# Designing a minibinder against a Klebsiella oxidoreductase

A lone tryptophan stands out at this binding site, on a helix beside an exposed β-strand. The target is an SDR family NAD(P)-dependent oxidoreductase from Klebsiella, possibly just one domain of it, and the binder has 69 residues. Every structure and binding outcome here is a computational prediction, not a measurement.

Target sequence: MARVVVITGGGTGIGAACARLMRAAGDRVFITGRREAPLQAVANETGATALVGDAADGEVWRQRLLPAILDQTGGIDVLICNTGREGNIPRSEDG

Starting binder: MPKFINFGGEIDEPTLEMVKQVIEVSPNVKVVFIDEENKKEMKKKLKKILGGEVDDDELAKFILKKLFQ

Computed backbone of the complex, before any changes:
């Protein structure tokens, strides 16, 4: 069975790069993100499955994103938690 | 047993809760924490080693290599 990979923030930057690499390796990759257009572009480029939604929203994650993934796969082998991608004032502003 | 690698600094409560839920169903999950704001420092280090440009793909290769060591 293919390795199951979930990448939050998979529509840009490091997340998208990880999706490219892991799809090229044959992994079953799910990417999440708040903005549909960048997420779908990576999905189209790589063959990853796009699940639009904010994984940092606990209700969205628990009620929609995680169940959708587990329904197809039954488990997750790799979880890539990608933060800082949103363009808001960074959390590390004081450090 | 889960495996954790943190490239992202502080991990907020929503992310910790997400990770806990995944561990409940997949106890052997490998977890990576990445902060897009911190990737510049890692790119600088790799640029010195590789002698050239380091894009997001090269950085992702490094991160994933560390995860699966």
């Amino acid at each position: 069975m293919a390795r199951v990979v979930v990448i939050t923030g998979g529509g840009t930057g490091i997340g998208a790069a990880c999706a490219r690499l892991m799809r090229a390796a044959g992994d079953r990759v799910f990417i999440t993100g708040r903005r549909e257009a960048p997420l779908q572009a990576v999905a189209n480029e790589t063959g990853a499955t796009a699940l639009v939604g904010d994984a940092a929203d606990g209700e969205v994650w628990r009620q929609r994103l995680l169940p959708a993934i587990l329904d197809q796969t039954g488990g997750i082998d790799v979880l890539i938690c990608n933060t800082g991608r949103e363009g808001n004032i960074p959390r590390s502003e004081d450090g | 047993m889960p495996k954790f690698i943190n490239f992202g600094g502080e991990i907020d409560e929503p992310t910790l809760e997400m990770v806990k839920q995944v561990i409940e169903v997949s106890p052997n999950v490998k977890v990576v924490f990445i902060d897009e704001e911190n990737k510049k420092e890692m790119k600088k280090k790799l640029k010195k080693i590789l002698g050239g440009e380091v894009d997001d793909d090269e950085l992702a290769k490094f991160i994933l290599k560390k995860l699966f060591q």

The binder's second strand pairs with the target's exposed strand. On one side, binder helix 1 lies against target Trp61; on the other, helix 3 covers the target helix running from Ile14 to Met22. Each mutant is built on the running best, initially the starting binder, and compared with it.

## Helix 3 and the end of the paired strand

Q: Binder Asp56, in helix 3, rests against target Gly13. What does Asp56Arg do?

A: It is predicted to bind worse and is dropped. Arginine still touches Gly13, but binder Ile34 and Glu36 lose backbone hydrogen bonds to target Thr83. The long, positive side chain may unsettle the end of the strand pairing.

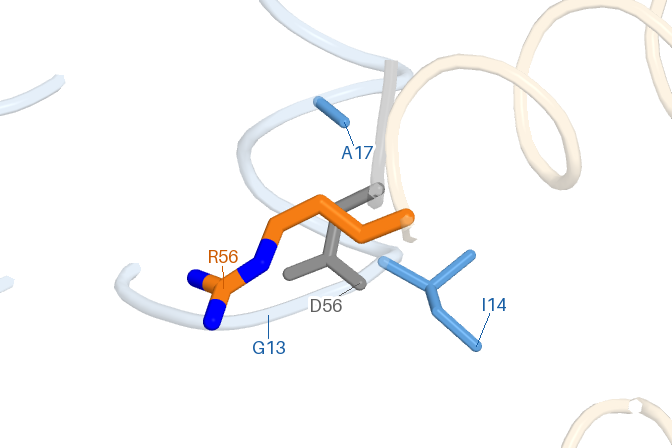
Asp56Arg near target Gly13, Ile14 and Ala17, with the old side chain gray, the new one orange and target residues blue. Dashes in these pictures mark polar contacts in a single prediction; the text counts only contacts that most of the models share.

Q: Binder Asp35, in the loop after the strand, only grazes target Thr83 and Gly84. How does Asp35Asn fare?

A: This mutant ranks higher and becomes the running best. Asparagine has no lasting target contact. Binder Ile63 now meets target Ile14, while binder Glu36 lets go of Ile14 and its hydrogen bond to target Asn82. Removing the charge may let the binder settle differently, an indirect benefit.

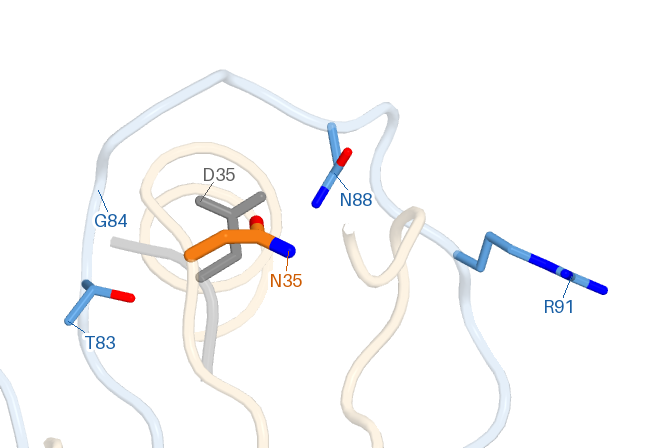
Asp35Asn with target Thr83, Gly84, Asn88 and Arg91.

## Helix 1 and the tryptophan face

Q: Binder Met18 nestles among target Thr8, Trp61 and Cys81, while binder Gln21 hydrogen-bonds to Trp61 and leans on target Arg62. What about Met18Ile+Gln21Glu?

A: Predicted binding is about the same, so the running best stays. Isoleucine touches target Ala55 and Trp61 but gives up Thr8 and Cys81. Glutamate keeps the hydrogen bond and forms a salt bridge with Arg62. Gains and losses may cancel, or both may be small.

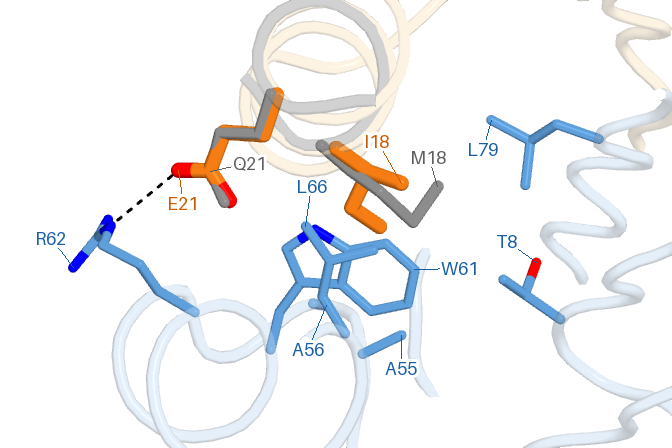
Met18Ile+Gln21Glu among target Thr8, Ala55, Trp61 and Arg62.

Q: Binder Pro14, early in helix 1, sits against target Ala56. Does Pro14Glu matter?

A: The ranking hardly moves, and proline stays. Glutamate only brushes Ala56, suggesting that this contact contributes little.

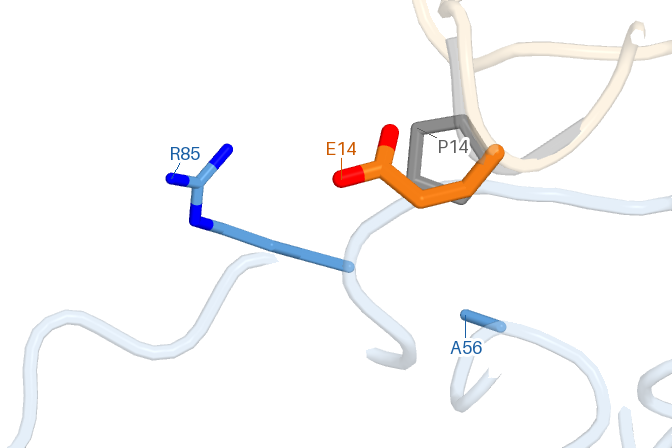
Pro14Glu near target Ala56 and Arg85.

## The paired strand and its flanking loops

Q: Binder Val32 shares backbone hydrogen bonds with target Leu79 and Cys81, and its side chain touches target Ile80. Binder Lys39, in helix 2, contacts target Ile14. What comes of Val32Ala+Lys39Glu?

A: The pair is predicted to boost binding and joins Asp35Asn in the running best. Alanine keeps the backbone bonds without touching Ile80, and glutamate still meets Ile14. Binder Val29 gains contact with target Asp77, while binder Ile34 leaves Ile14. A smaller side chain might ease the strand's fit, or the charge reversal might help; neither substitution is tested alone.

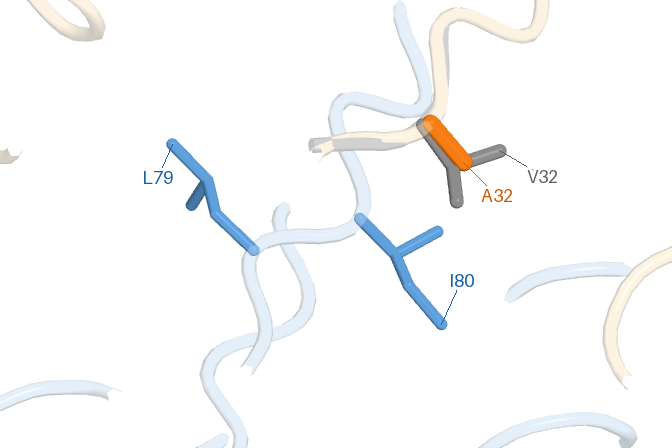
Val32Ala beside target Leu79 and Ile80.

Q: Binder Glu10, in a loop, has no regular target partner, while binder Ile34 hydrogen-bonds through its backbone to target Cys81 and Thr83. How does Glu10Lys+Ile34Met compare?

A: It ranks lower and is set aside. Lysine stays clear of the target, while methionine reaches target Ile14, Cys18, Ile80 and Asn82. Binder Val29 loses target Asp77, and binder Glu39 loses Ile14. Methionine may crowd its neighbors, though this pair cannot assign the blame.

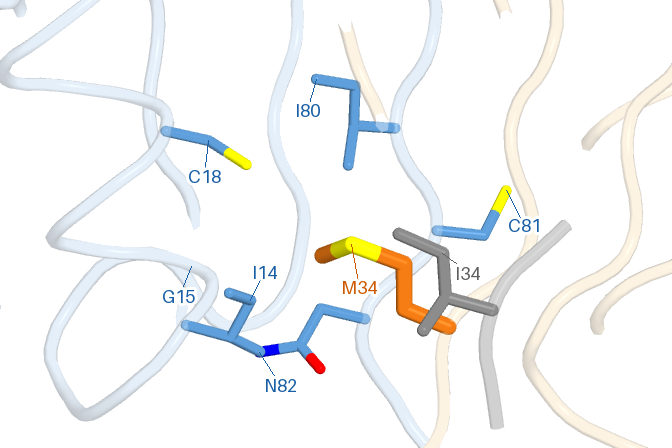
Ile34Met among target Ile14, Cys18, Ile80 and Asn82.

Q: Binder Glu36, in helix 2, now just skims target Gly84, and binder Lys61, in helix 3, lies on target Leu21. What does Glu36Asp+Lys61Arg do?

A: Predicted affinity holds level, and neither is kept. Aspartate touches target Gly84 and Arg85, hydrogen-bonding to the latter's backbone, while the new arginine maintains the Leu21 contact. A bond to a probably flexible loop may be worth little.

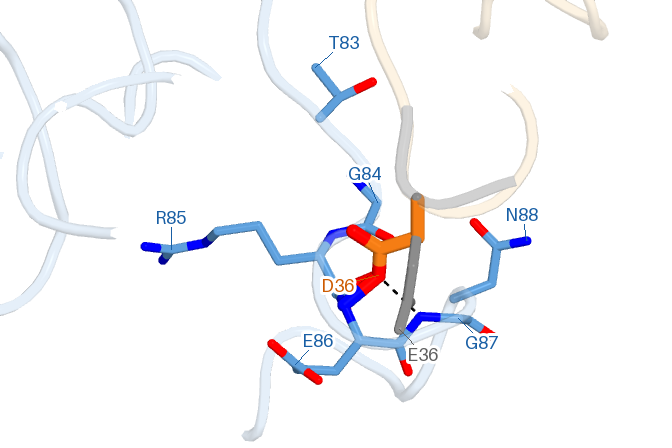
Glu36Asp along the target loop from Thr83 to Asn88.

Q: Binder Ser26, in the loop after helix 1, touches target Ile76 and hydrogen-bonds to its backbone. With binder Lys61 still on target Leu21, what happens with Ser26Trp+Lys61Phe?

A: The combination is expected to reduce affinity and is discarded. Tryptophan keeps the Ile76 bond, spreads over target Gly74 and Gly75, and hydrogen-bonds to target Asp77. However, phenylalanine scarcely reaches Leu21, and binder Gln21 loses its hydrogen bond to target Trp61. The bulky rings may shift the helices, but either could be responsible.

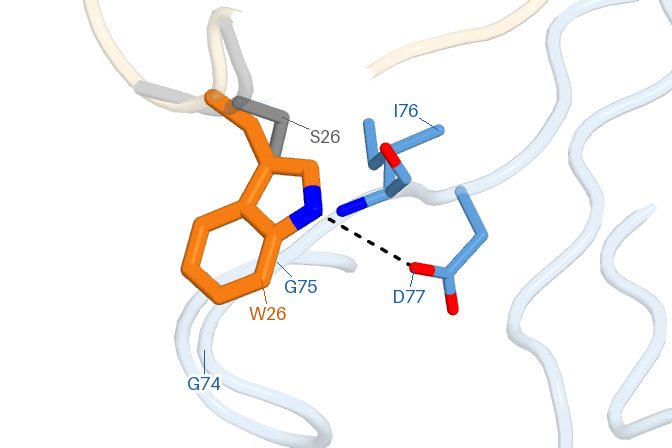
Ser26Trp beside target Gly74, Gly75, Ile76 and Asp77.

Q: Binder Ile34 pairs with target Cys81 and Thr83, and binder Leu64, in helix 3, covers target Leu21 and Met22. What is the result of Ile34Met+Leu64Ile?

A: This mutant is predicted to bind worse, so the running best stands. Methionine adds contacts with target Ile14, Ile80 and Asn82, and the new isoleucine keeps leucine's partners. The contacts show no obvious defect, but Ile34Met recurring in lower-ranked pairs makes it a suspect.

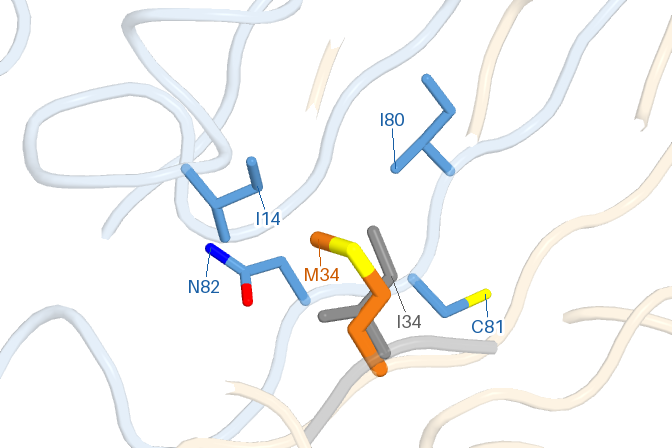
Ile34Met with target Ile14, Ile80, Cys81 and Asn82.

## In and around the two long helices

Q: Binder Met18 contacts target Thr8, Trp61 and Cys81. What does Met18Ile do alone?

A: It ranks about the same and is not adopted. Isoleucine again touches target Ala55 and Trp61, while binder Val22 slips away from Trp61. This spot seems to accept either hydrophobic shape.

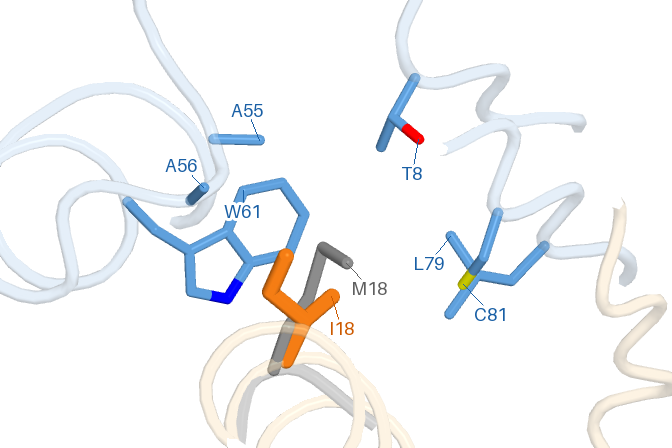
Met18Ile among target Thr8, Ala55, Trp61 and Cys81.

Q: Neither binder Asp12, in the loop before helix 1, nor binder Phe62, in helix 3, consistently meets the target. How does Asp12Pro+Phe62Tyr fare?

A: No clear change in binding is predicted, and both are left behind. Proline grazes target Thr83, tyrosine stays off the interface, and binder Glu39 gains a salt bridge with target Arg85. Both positions are probably too peripheral to matter much.

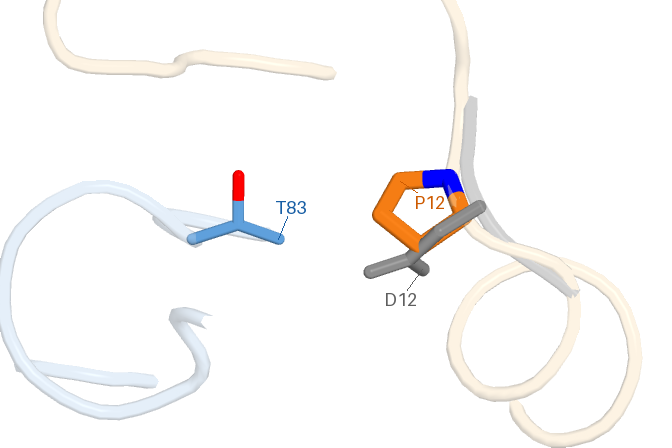
Asp12Pro near target Thr83.

Q: Binder Asp57, in helix 3, forms a salt bridge with target Arg20. What follows from Asp57Lys?

A: The mutant ranks level with the running best, which is retained. The bridge disappears, and lysine only brushes target Ala17 and Leu21. Surface salt bridges compete with water, which may explain why this one seems dispensable.

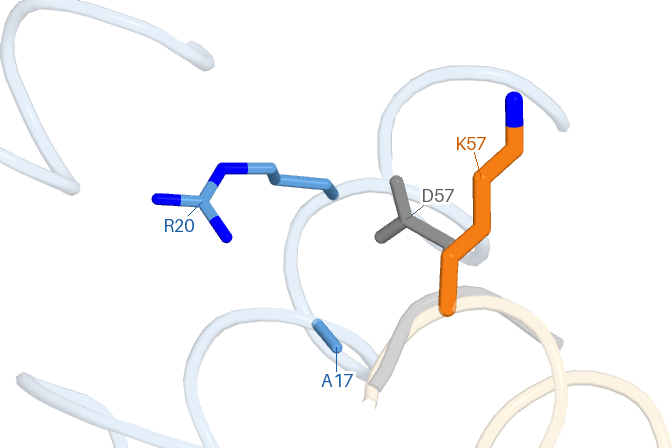
Asp57Lys near target Ala17 and Arg20.

## Across the central strand and its neighboring helices

Q: Binder Lys30 makes backbone hydrogen bonds with target Asp77 and Leu79. What about Lys30Arg?

A: Expected affinity is essentially unchanged, so lysine remains. Arginine makes the same bonds, as suits a position that appears to work through its backbone.

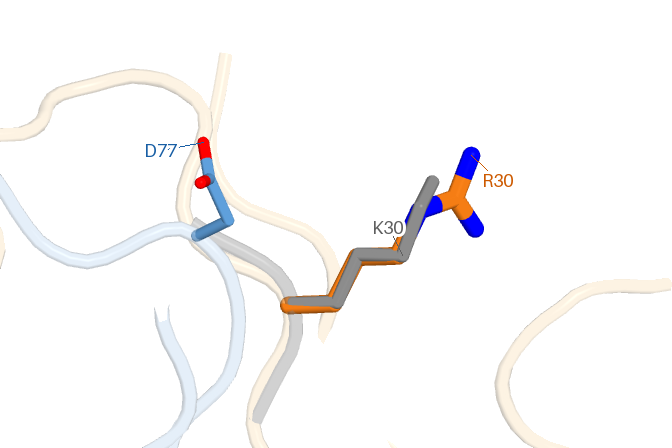
Lys30Arg beside target Asp77.

Q: Binder Gln21 hydrogen-bonds to target Trp61 and touches target Arg62. How does Gln21Asp compare?

A: It ranks neither higher nor lower and is not carried forward. Aspartate keeps the hydrogen bond, presses against Trp61 and forms a salt bridge with Arg62. As with glutamate, the cost of pulling a charge away from water may offset the pairing.

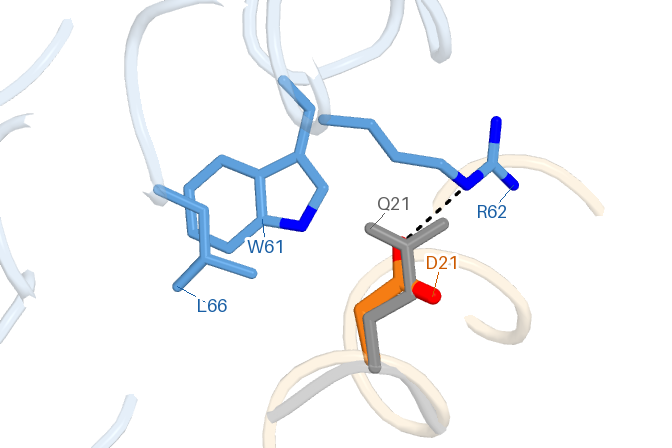
Gln21Asp with target Trp61, Arg62 and Leu66.

Q: Binder Ile34 holds target Cys81 and Thr83 through its backbone. What does Ile34Met do by itself?

A: It is predicted to diminish binding, and isoleucine stays. The backbone bonds survive, and methionine reaches target Ile14, Cys18, Ile80 and Asn82, so lost contacts are not the explanation. Branched isoleucine favors strand geometry, whereas longer, more flexible methionine may fit awkwardly. This substitution could account for both earlier pairs containing it.

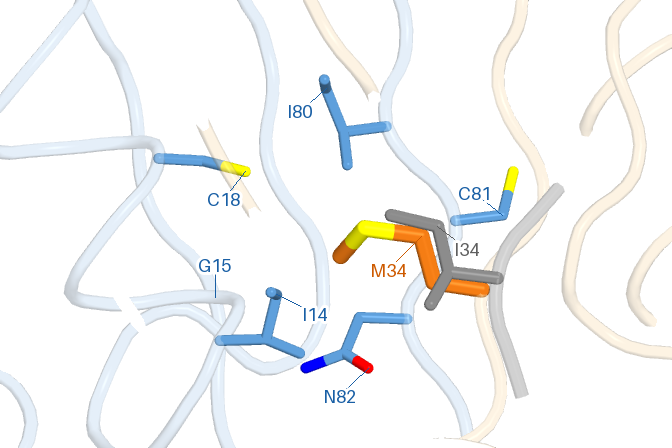
Ile34Met surrounded by target Ile14, Cys18, Ile80 and Asn82.

Q: Binder Glu36 lightly touches target Gly84, and binder Asp56 now lies against target Gly13 and Ile14. What does Glu36Lys+Asp56Tyr bring?

A: Predicted binding stays much the same, and the pair is not kept. Lysine sits near the like charge of target Arg85, while tyrosine preserves aspartate's contacts. Unless the effects cancel, size alone seems an unlikely reason for arginine's lower rank at binder position 56.

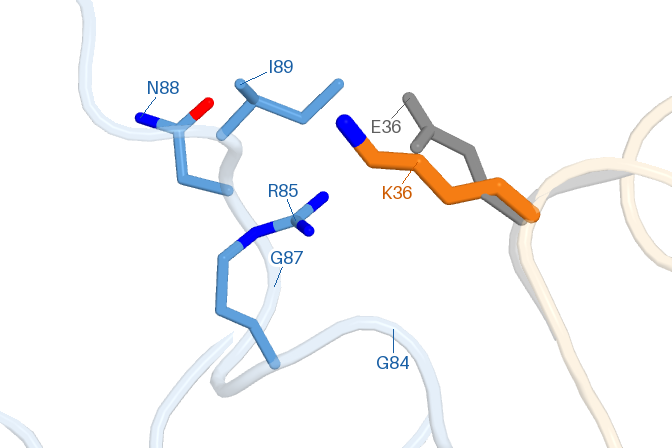
Glu36Lys near target Gly84, Arg85 and Asn88.

Q: Binder Leu64 covers target Leu21 and Met22. How does Leu64Ile fare alone?

A: The ranking is about even, leaving the running best in place. Isoleucine keeps both partners, and binder Glu39 gains a salt bridge with target Arg85. This patch appears to tolerate either isomer, which again points to methionine in Ile34Met+Leu64Ile.

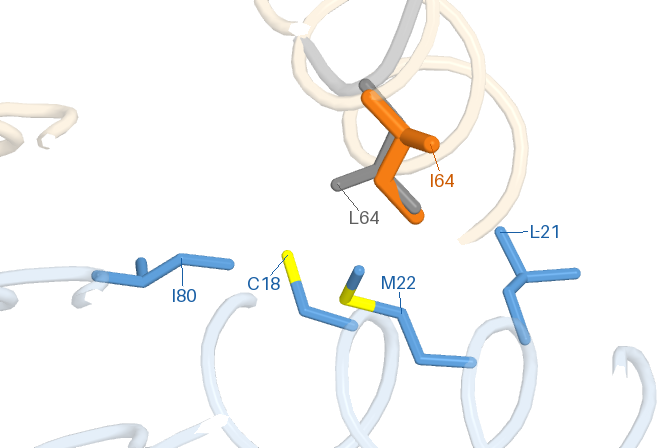
Leu64Ile among target Cys18, Leu21, Met22 and Ile80.

## The whole interface

The overall best carries Val32Ala+Asp35Asn+Lys39Glu. It is predicted to bind better than the starting binder, with a confidently modelled interface.

Final binder: MPKFINFGGEIDEPTLEMVKQVIEVSPNVKVAFINEENEKEMKKKLKKILGGEVDDDELAKFILKKLFQ

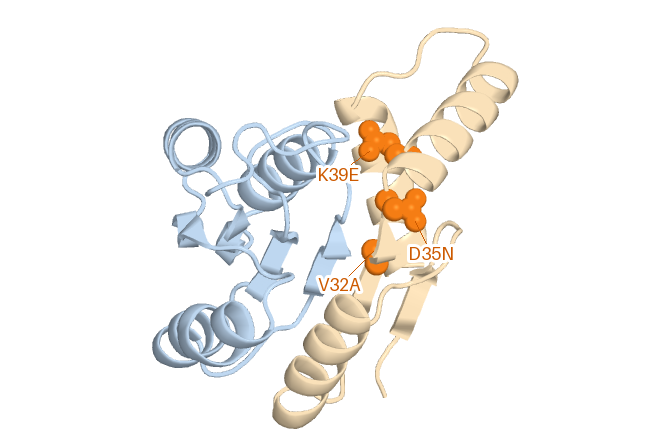
The final complex, with the target pale blue, the binder pale orange and the side chains that differ from the start as orange spheres.

The predictions favor a strand whose backbone, at binder positions 30, 32 and 34, pairs with target Asp77, Leu79, Cys81 and Thr83. Position 30 accepts lysine or arginine, and position 34 prefers isoleucine to methionine. Neutral asparagine is favored over aspartate at 35, and small alanine at 32 is favored together with glutamate at 39.

Hydrophobic side chains flank that strand in the models. Binder Met18, Val22 and Val25 cover the face around target Trp61, Leu70 and Ile76, with a hydrogen-bond acceptor at binder position 21 meeting Trp61. Opposite them, binder Leu59, Ala60, Ile63, Leu64 and Phe68 cover the target helix from Ile14 to Met22. Isoleucine also serves at 18 and 64, while the other hydrophobic positions named here go untested.

The predictions argue against arginine at binder position 56, methionine at 34, and the combination of tryptophan at 26 with phenylalanine at 61. They show no clear reward for salt bridges to target Arg20, Arg62 or Arg85, and they favor preserving the fit of the strand and helices over simply adding contacts.